# Nanobody changes against a fission yeast CTO1 family protein

The target was CTO1 family protein C17G9.12c from Schizosaccharomyces pombe.

Target sequence: MLYIVDFDETITTYDTIHLLAEAVNKPEEWSVISDKYWQEYLAWREALPHSTTLTSYLPLLGGSRYLEEASIKRIEKSQYFSGLSEGALDNIVQLITLRAGFVEFINALVPDLRVSKTIFHVLSVNWSARVIEQTLLHHTDLTADLLCVHANDFDFDTSTNTTNGRILARNASSLLMNSTDKVREFRRIVQTDAVSSPLNVVYIGDSPTDFGCLQISPISILMRSNQKYYDILSRFEDVQLVDISEFPVQKAVPGKKIIYTCSDWCAIQKAFLA

Starting nanobody, numbered sequentially: EVQLVESGGGLVQPGGSLRLSCAASGFTVSSHYMSWVRQAPGKGLEWIGRIYTSGSTSYNPSLKSLVTISRDNSKNTLYLQMNSLRAEDTATYYCARSHWYRTGSDYWGQGTTVTVSS

The two are predicted to dock like this:
Amino acid sequence: MLYIVDFDETITTYDTIHLLAEAVNKPEEWSVISDKYWQEYLAWREALPHSTTLTSYLPLLGGSRYLEEASIKRIEKSQYFSGLSEGALDNIVQLITLRAGFVEFINALVPDLRVSKTIFHVLSVNWSARVIEQTLLHHTDLTADLLCVHANDFDFDTSTNTTNGRILARNASSLLMNSTDKVREFRRIVQTDAVSSPLNVVYIGDSPTDFGCLQISPISILMRSNQKYYDILSRFEDVQLVDISEFPVQKAVPGKKIIYTCSDWCAIQKAFLA
Amino acid sequence: EVQLVESGGGLVQPGGSLRLSCAASGFTVSSHYMSWVRQAPGKGLEWIGRIYTSGSTSYNPSLKSLVTISRDNSKNTLYLQMNSLRAEDTATYYCARSHWYRTGSDYWGQGTTVTVSS
Repeated sequence: MLYIVDFDETITTYDTIHLLAEAVNKPEEWSVISDKYWQEYLAWREALPHSTTLTSYLPLLGGSRYLEEASIKRIEKSQYFSGLSEGALDNIVQLITLRAGFVEFINALVPDLRVSKTIFHVLSVNWSARVIEQTLLHHTDLTADLLCVHANDFDFDTSTNTTNGRILARNASSLLMNSTDKVREFRRIVQTDAVSSPLNVVYIGDSPTDFGCLQISPISILMRSNQKYYDILSRFEDVQLVDISEFPVQKAVPGKKIIYTCSDWCAIQKAFLA
Repeated sequence: EVQLVESGGGLVQPGGSLRLSCAASGFTVSSHYMSWVRQAPGKGLEWIGRIYTSGSTSYNPSLKSLVTISRDNSKNTLYLQMNSLRAEDTATYYCARSHWYRTGSDYWGQGTTVTVSS
């Protein structure tokens, strides 16, 4: 099995990007930056045309690139994330809680990871690949050689050994900001790791940034972090939502993509590892 | 299921004060960014302020002196205190659970209407 997994609200109980902003502890400066993004996002969201299919919805999600790029440019211009030490980033790890059953699932997977019977990747729009890596290494039996994180990361000034205020791609061809970027990197991971082996590919995610990967993955799991995202997918004519307890479905509805749903990792472990 | 239900709107005189509530269910308020947003009749959405998981707050600079955001974790409820209200503060007020750092990560309530009129 080739696992490709979102981080925030899929592996973690809650979104963790806000913890990065709080570690800087300049809330007035942050509000100026995040306020502008929020206003642009709401305007873009209200202008979206109605879609009846996931296939027609995905290109519209890609239209967010300009506001995501503008947000990153504002963050970099302000130097908001300049001056964080590795220790400051590592302290965030202790504030992160993992979704029920993940530690048990991943620790049960480790023996197969060591012999390459299975492969595990994280694919995320998060801004700190370091925080992702340290969270997984701290809370699980994973070792650095068994884990590959595809995300954004803070760049470091080698003279001060602190962050320099820039956000760059890590283990990705360019920044990961939206659903289209995740699909690009998903395809790159599959092409690299599935070359000579008939590994089944599983994508696990929770939010609209995952919807492109959920459409194209052979096995797709929606982690139910927010009922709104379930409801969006349930209205699409080309999607069939199925509880993970019914895995594998014997007979698919023609013209519909099966996306399995669950609320925790215990359900995934029961379906795949039992 | 995630639900946000705003309440406490109504008619208030100019210079008056009002406290809005947002009752949350299906998640823990203190574990997310929570925001207040408003929309005046015929106008776009305007961000009011945010409370972080730490309990620290940030506000729209134009509203900073007029508003205070707080929460009661035992009631899983978010509050907006508004003071010195003006006719231009007439709007529908929404609470939202937002991930302003990721595209498409938002959730908001149905809103409560505040009318400032003499």

All structures and binding effects were computed, not measured.

## Design 1: Y to H at 33, D to Y at 106, Y to E at 107

The starting nanobody, the first baseline, had no reliable pose from which to read contacts. With one CDR1 change and two in CDR3, it ranked just as poorly and its placement stayed uncertain.

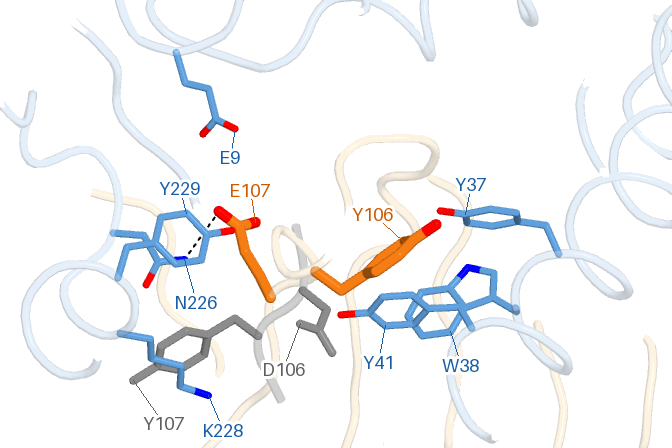
D to Y at position 106 and Y to E at 107 near target Y41 and K228, with old side chains gray, new ones orange and target residues blue. Only one of the repeated predictions is pictured each time, with dashes for its possible hydrogen bonds; the text goes by what most predictions agree on, which may be fewer bonds.

## Design 2: H to N at 32, H to Q at 99, S to K at 105

Two binder histidines became amides, and CDR3 gained a lysine. The ranking stayed equally low, with no trustworthy contacts to interpret.

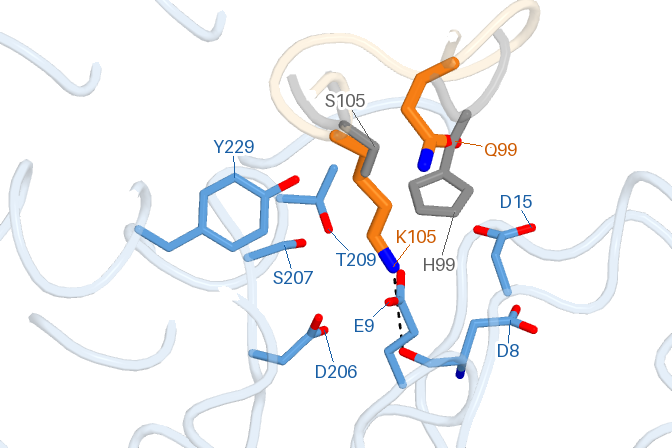
S to K at position 105 and H to Q at 99, near target E9 and D206.

## Design 3: Y to W at 52, Y to I at 101, D to S at 106

CDR2 received a larger ring, while CDR3 gave up a ring and a charge. This ranked no differently and again gave no convincing pose, so the start remained the baseline.

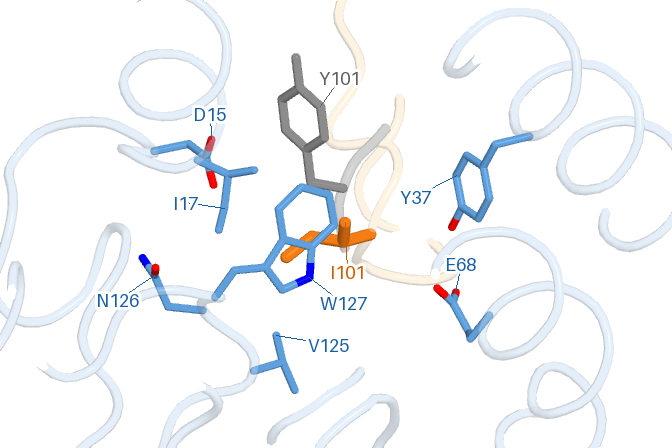
Y to I at position 101, near target Y37 and W127.

## Design 4: H to N at 32, S to R at 56, G to D at 104

Each CDR took one change. Predicted affinity rose sharply, and this became the baseline.

Binder D104 formed a salt bridge with target K228, a hydrogen bond to Y57 and backbone bonds to Y41 and K228. Binder R56 lay against target P27 and E28 and bonded to S31, while binder N32 made no consistent contact. The two new charged residues may have anchored the pose, but no change was isolated.

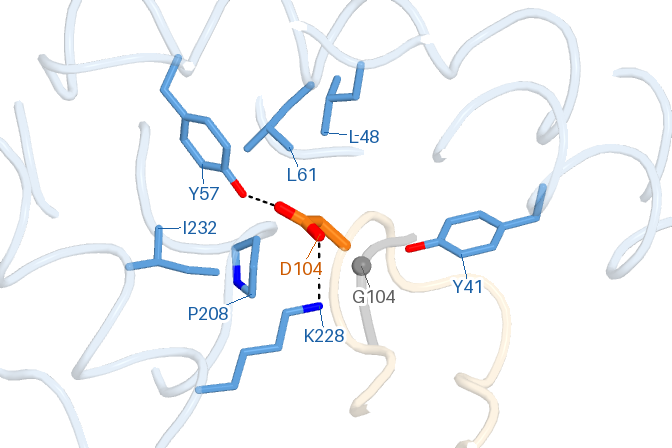
G to D at position 104, with target Y41, Y57 and K228.

## Design 5: R to Y at 50, R to H at 56, H to F at 99, Y to L at 101, T to F at 103

In CDR2, R50 had touched target S34 and W38, and R56 the helix around target E28. The three CDR3 residues had met a largely aromatic target surface including Y37, Y41 and W127. The modelled interface deteriorated severely, leaving no dependable pose. Disturbing so many contacts together was probably too much.

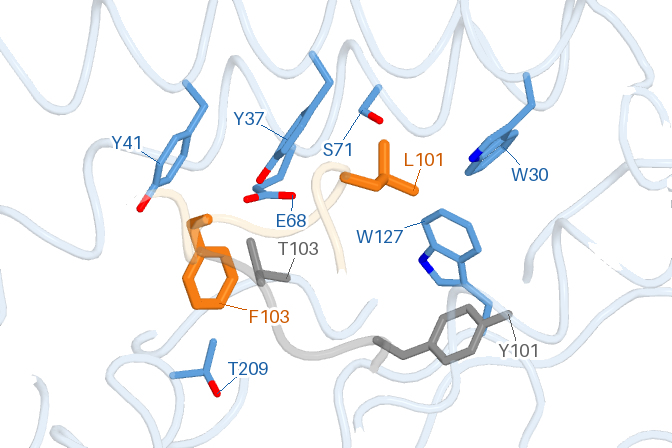
Y to L at position 101 and T to F at 103 near target Y37 and Y41, with the old binder overlaid on the new pose.

## Design 6: S to V at 98, H to Q at 99, D to G at 104

Binder S98 had touched target W38, binder H99 target Y37 and Y41, and binder D104 target K228 among others. The design ranked lower.

The valine still met W38, and the glutamine bonded to target E9, but the glycine kept only its backbone bond to Y41. Lost aromatic packing or the lost salt bridge could have contributed, as could the branched valine.

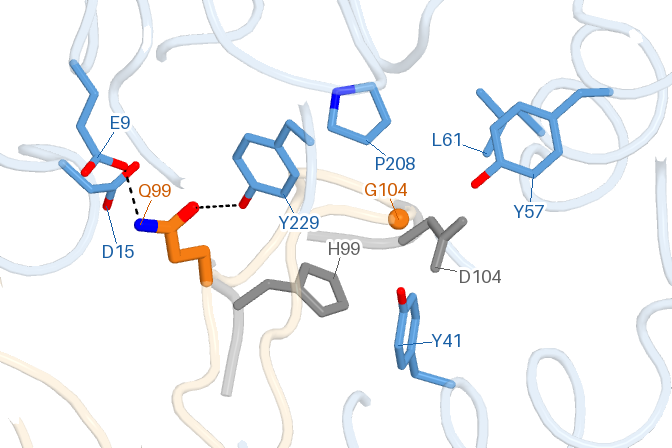
D to G at position 104 and H to Q at 99, with target E9 and Y41.

## Design 7: S to K at 54, K to Q at 64, H to Q at 99, Y to F at 101, D to L at 104

Binder S54 and framework K64 had no stable contacts. Binder H99 and Y101 had both leaned on target Y37, and the aspartate had paired with target K228. Predicted affinity rose, and all five changes entered the baseline.

Binder L104 nestled against target W44, L48 and P208, its backbone bonding to Y41, K228 and Y229. Binder F101 added target S34, binder Q99 met target H18, and binder K54 grazed target N25. Better nonpolar packing was plausible, though credit could not be assigned.

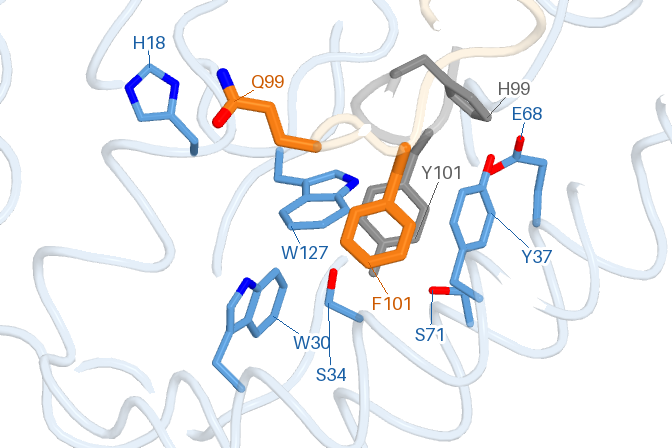
Y to F at position 101 and H to Q at 99, with target H18, Y37 and W127.

## Design 8: L to G at 104

This removed the side chain lying against target W44, L48 and P208. Predicted affinity was essentially unchanged, and the baseline kept leucine. Glycine preserved backbone bonds to target Y41 and K228, suggesting that the main chain mattered more here than leucine's packing.

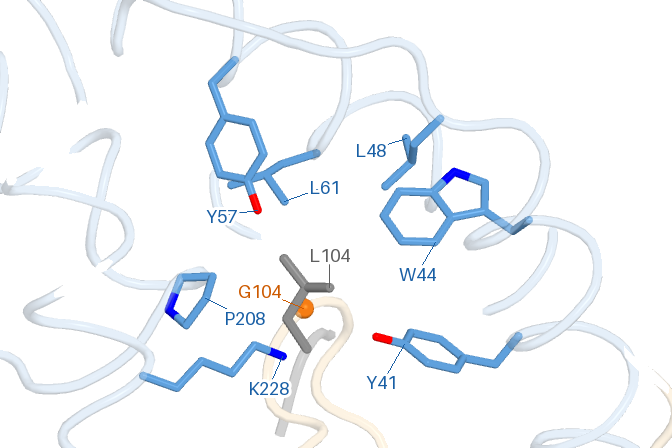
L to G at position 104, with target W44, L48 and P208.

## Design 9: S to K at 105

The serine had only brushed target Y41 and Y229. The design ranked about level and was not kept. Lysine formed salt bridges with target E9 and D206, but binder R102 lost its own to E9, so the two cations may have competed for one acidic patch.

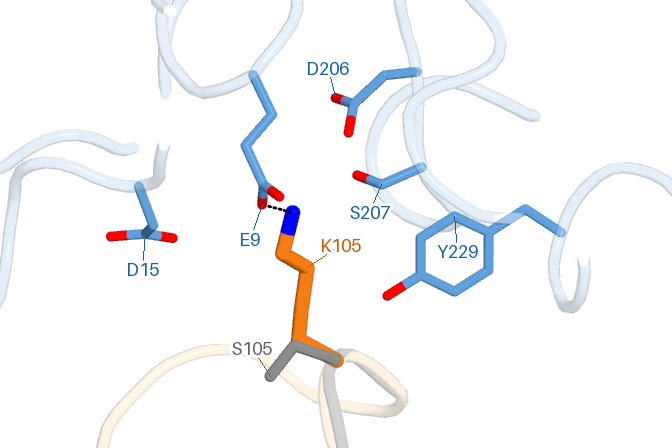
S to K at position 105, with target E9 and D206.

## Design 10: F to A at 101

The ring had contacted target W30, S34, Y37, S71 and W127. Its removal was computed to be roughly neutral, and the baseline stood. Alanine reached only W127. Either the ring contributed little, or new hydrogen bonds elsewhere compensated.

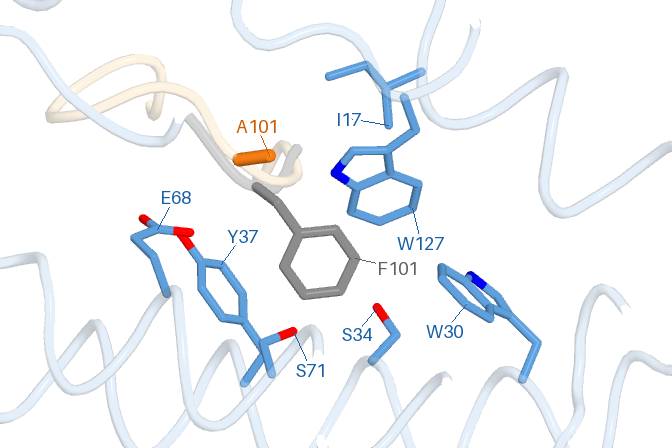
F to A at position 101, with target W30, Y37 and W127.

## Design 11: R to L at 102

The arginine had formed salt bridges with target D6, E9, D15 and D206, and a hydrogen bond to S207. Predicted affinity fell. Leucine made only glancing contacts, probably leaving that acidic cluster without a polar partner.

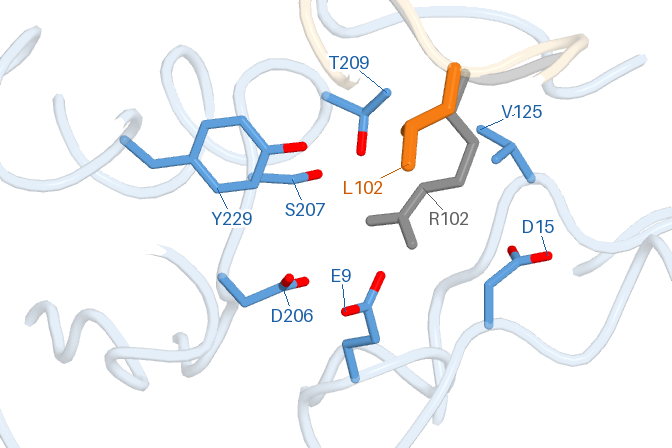
R to L at position 102, with target E9, D15 and D206.

## Design 12: S to D at 98, R to H at 102

The serine had rested on target W38, and the arginine in the acidic cluster. The ranking hardly moved, and neither change was carried forward.

The aspartate still touched W38, while the histidine bonded to target E68 and the M177 backbone and lay against V125. These alternative polar contacts may have offset the lost salt bridges, although the aspartate's share was unknown.

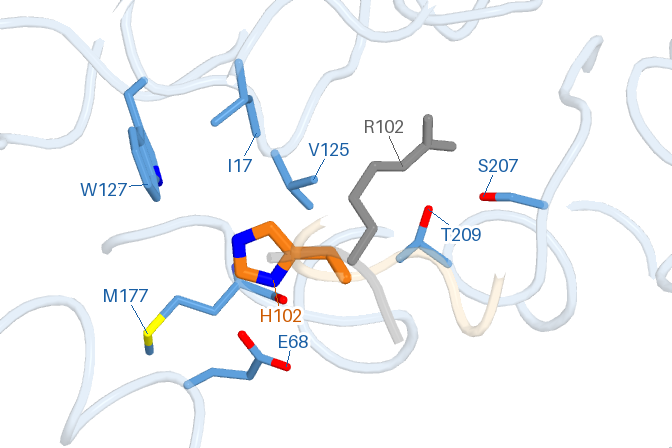
R to H at position 102, with target E68, V125 and M177.

## Design 13: W to V at 100, F to S at 101

The tryptophan had lain against target D15 and H18, and the phenylalanine among target W30, Y37 and W127. The modelled interface improved, giving a new baseline.

Valine fitted against target I17, H18 and W30, while serine touched target I17 and W127 and hydrogen-bonded to E68. Binder Y33 also gained a bond to target E22. Together, the smaller side chains perhaps let the loops seat more closely.

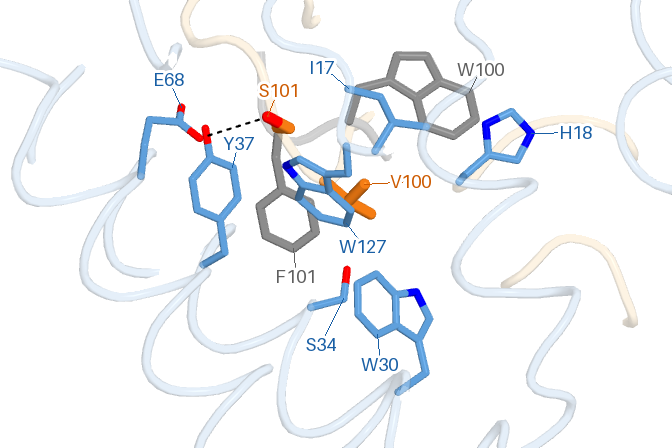
W to V at position 100 and F to S at 101, with target I17, H18 and E68.

## Design 14: Y to H at 52

This CDR2 tyrosine had covered target W30, S31 and S34 and bonded to D35. The change was computed to be unfavorable. Histidine bonded to S31 and D35 but no longer reached W30 or S34, and binder Y33 lost target E22. The larger ring's coverage seemed to matter more than an extra hydrogen bond.

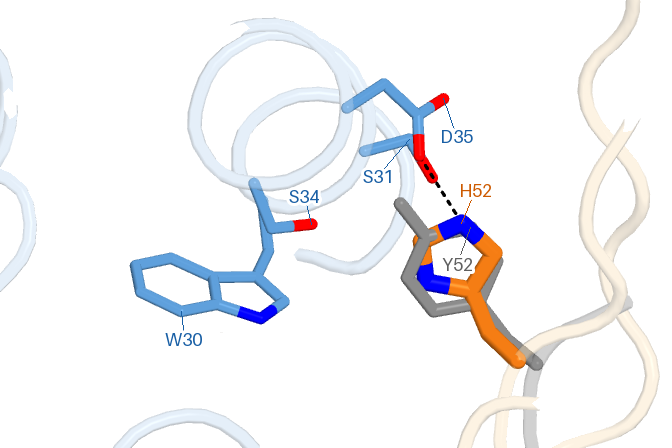
Y to H at position 52, with target W30, S31, S34 and D35.

## What the predictions favored

Design 13 was best overall, ranking far above the start: EVQLVESGGGLVQPGGSLRLSCAASGFTVSSNYMSWVRQAPGKGLEWIGRIYTKGRTSYNPSLQSLVTISRDNSKNTLYLQMNSLRAEDTATYYCARSQVSRTLSDYWGQGTTVTVSS

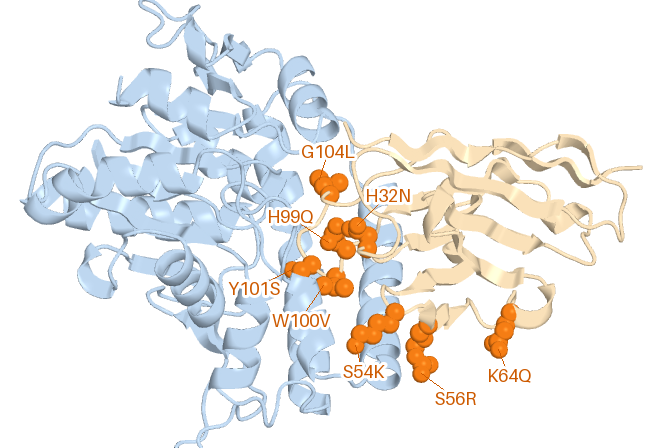
The final complex, with the target pale blue, the binder pale orange and side chains differing from the start as orange spheres.

The predictions favored a CDR3 with compact residues at 100 and 101 and a polar residue at 102, such as arginine facing target E9, D15 and D206. Position 104 offered backbone bonds to target Y41 and K228, with leucine and glycine serving comparably. In CDR2, tyrosine at 52 was preferred along the target's W30 to D35 stretch. Binder R50 and framework W47 and W108 surrounded target W38, though none was tested alone.

The changes to avoid were leucine at 102, histidine at 52 and wholesale replacement of contacting residues. Extra positive charge at 105 brought no predicted gain.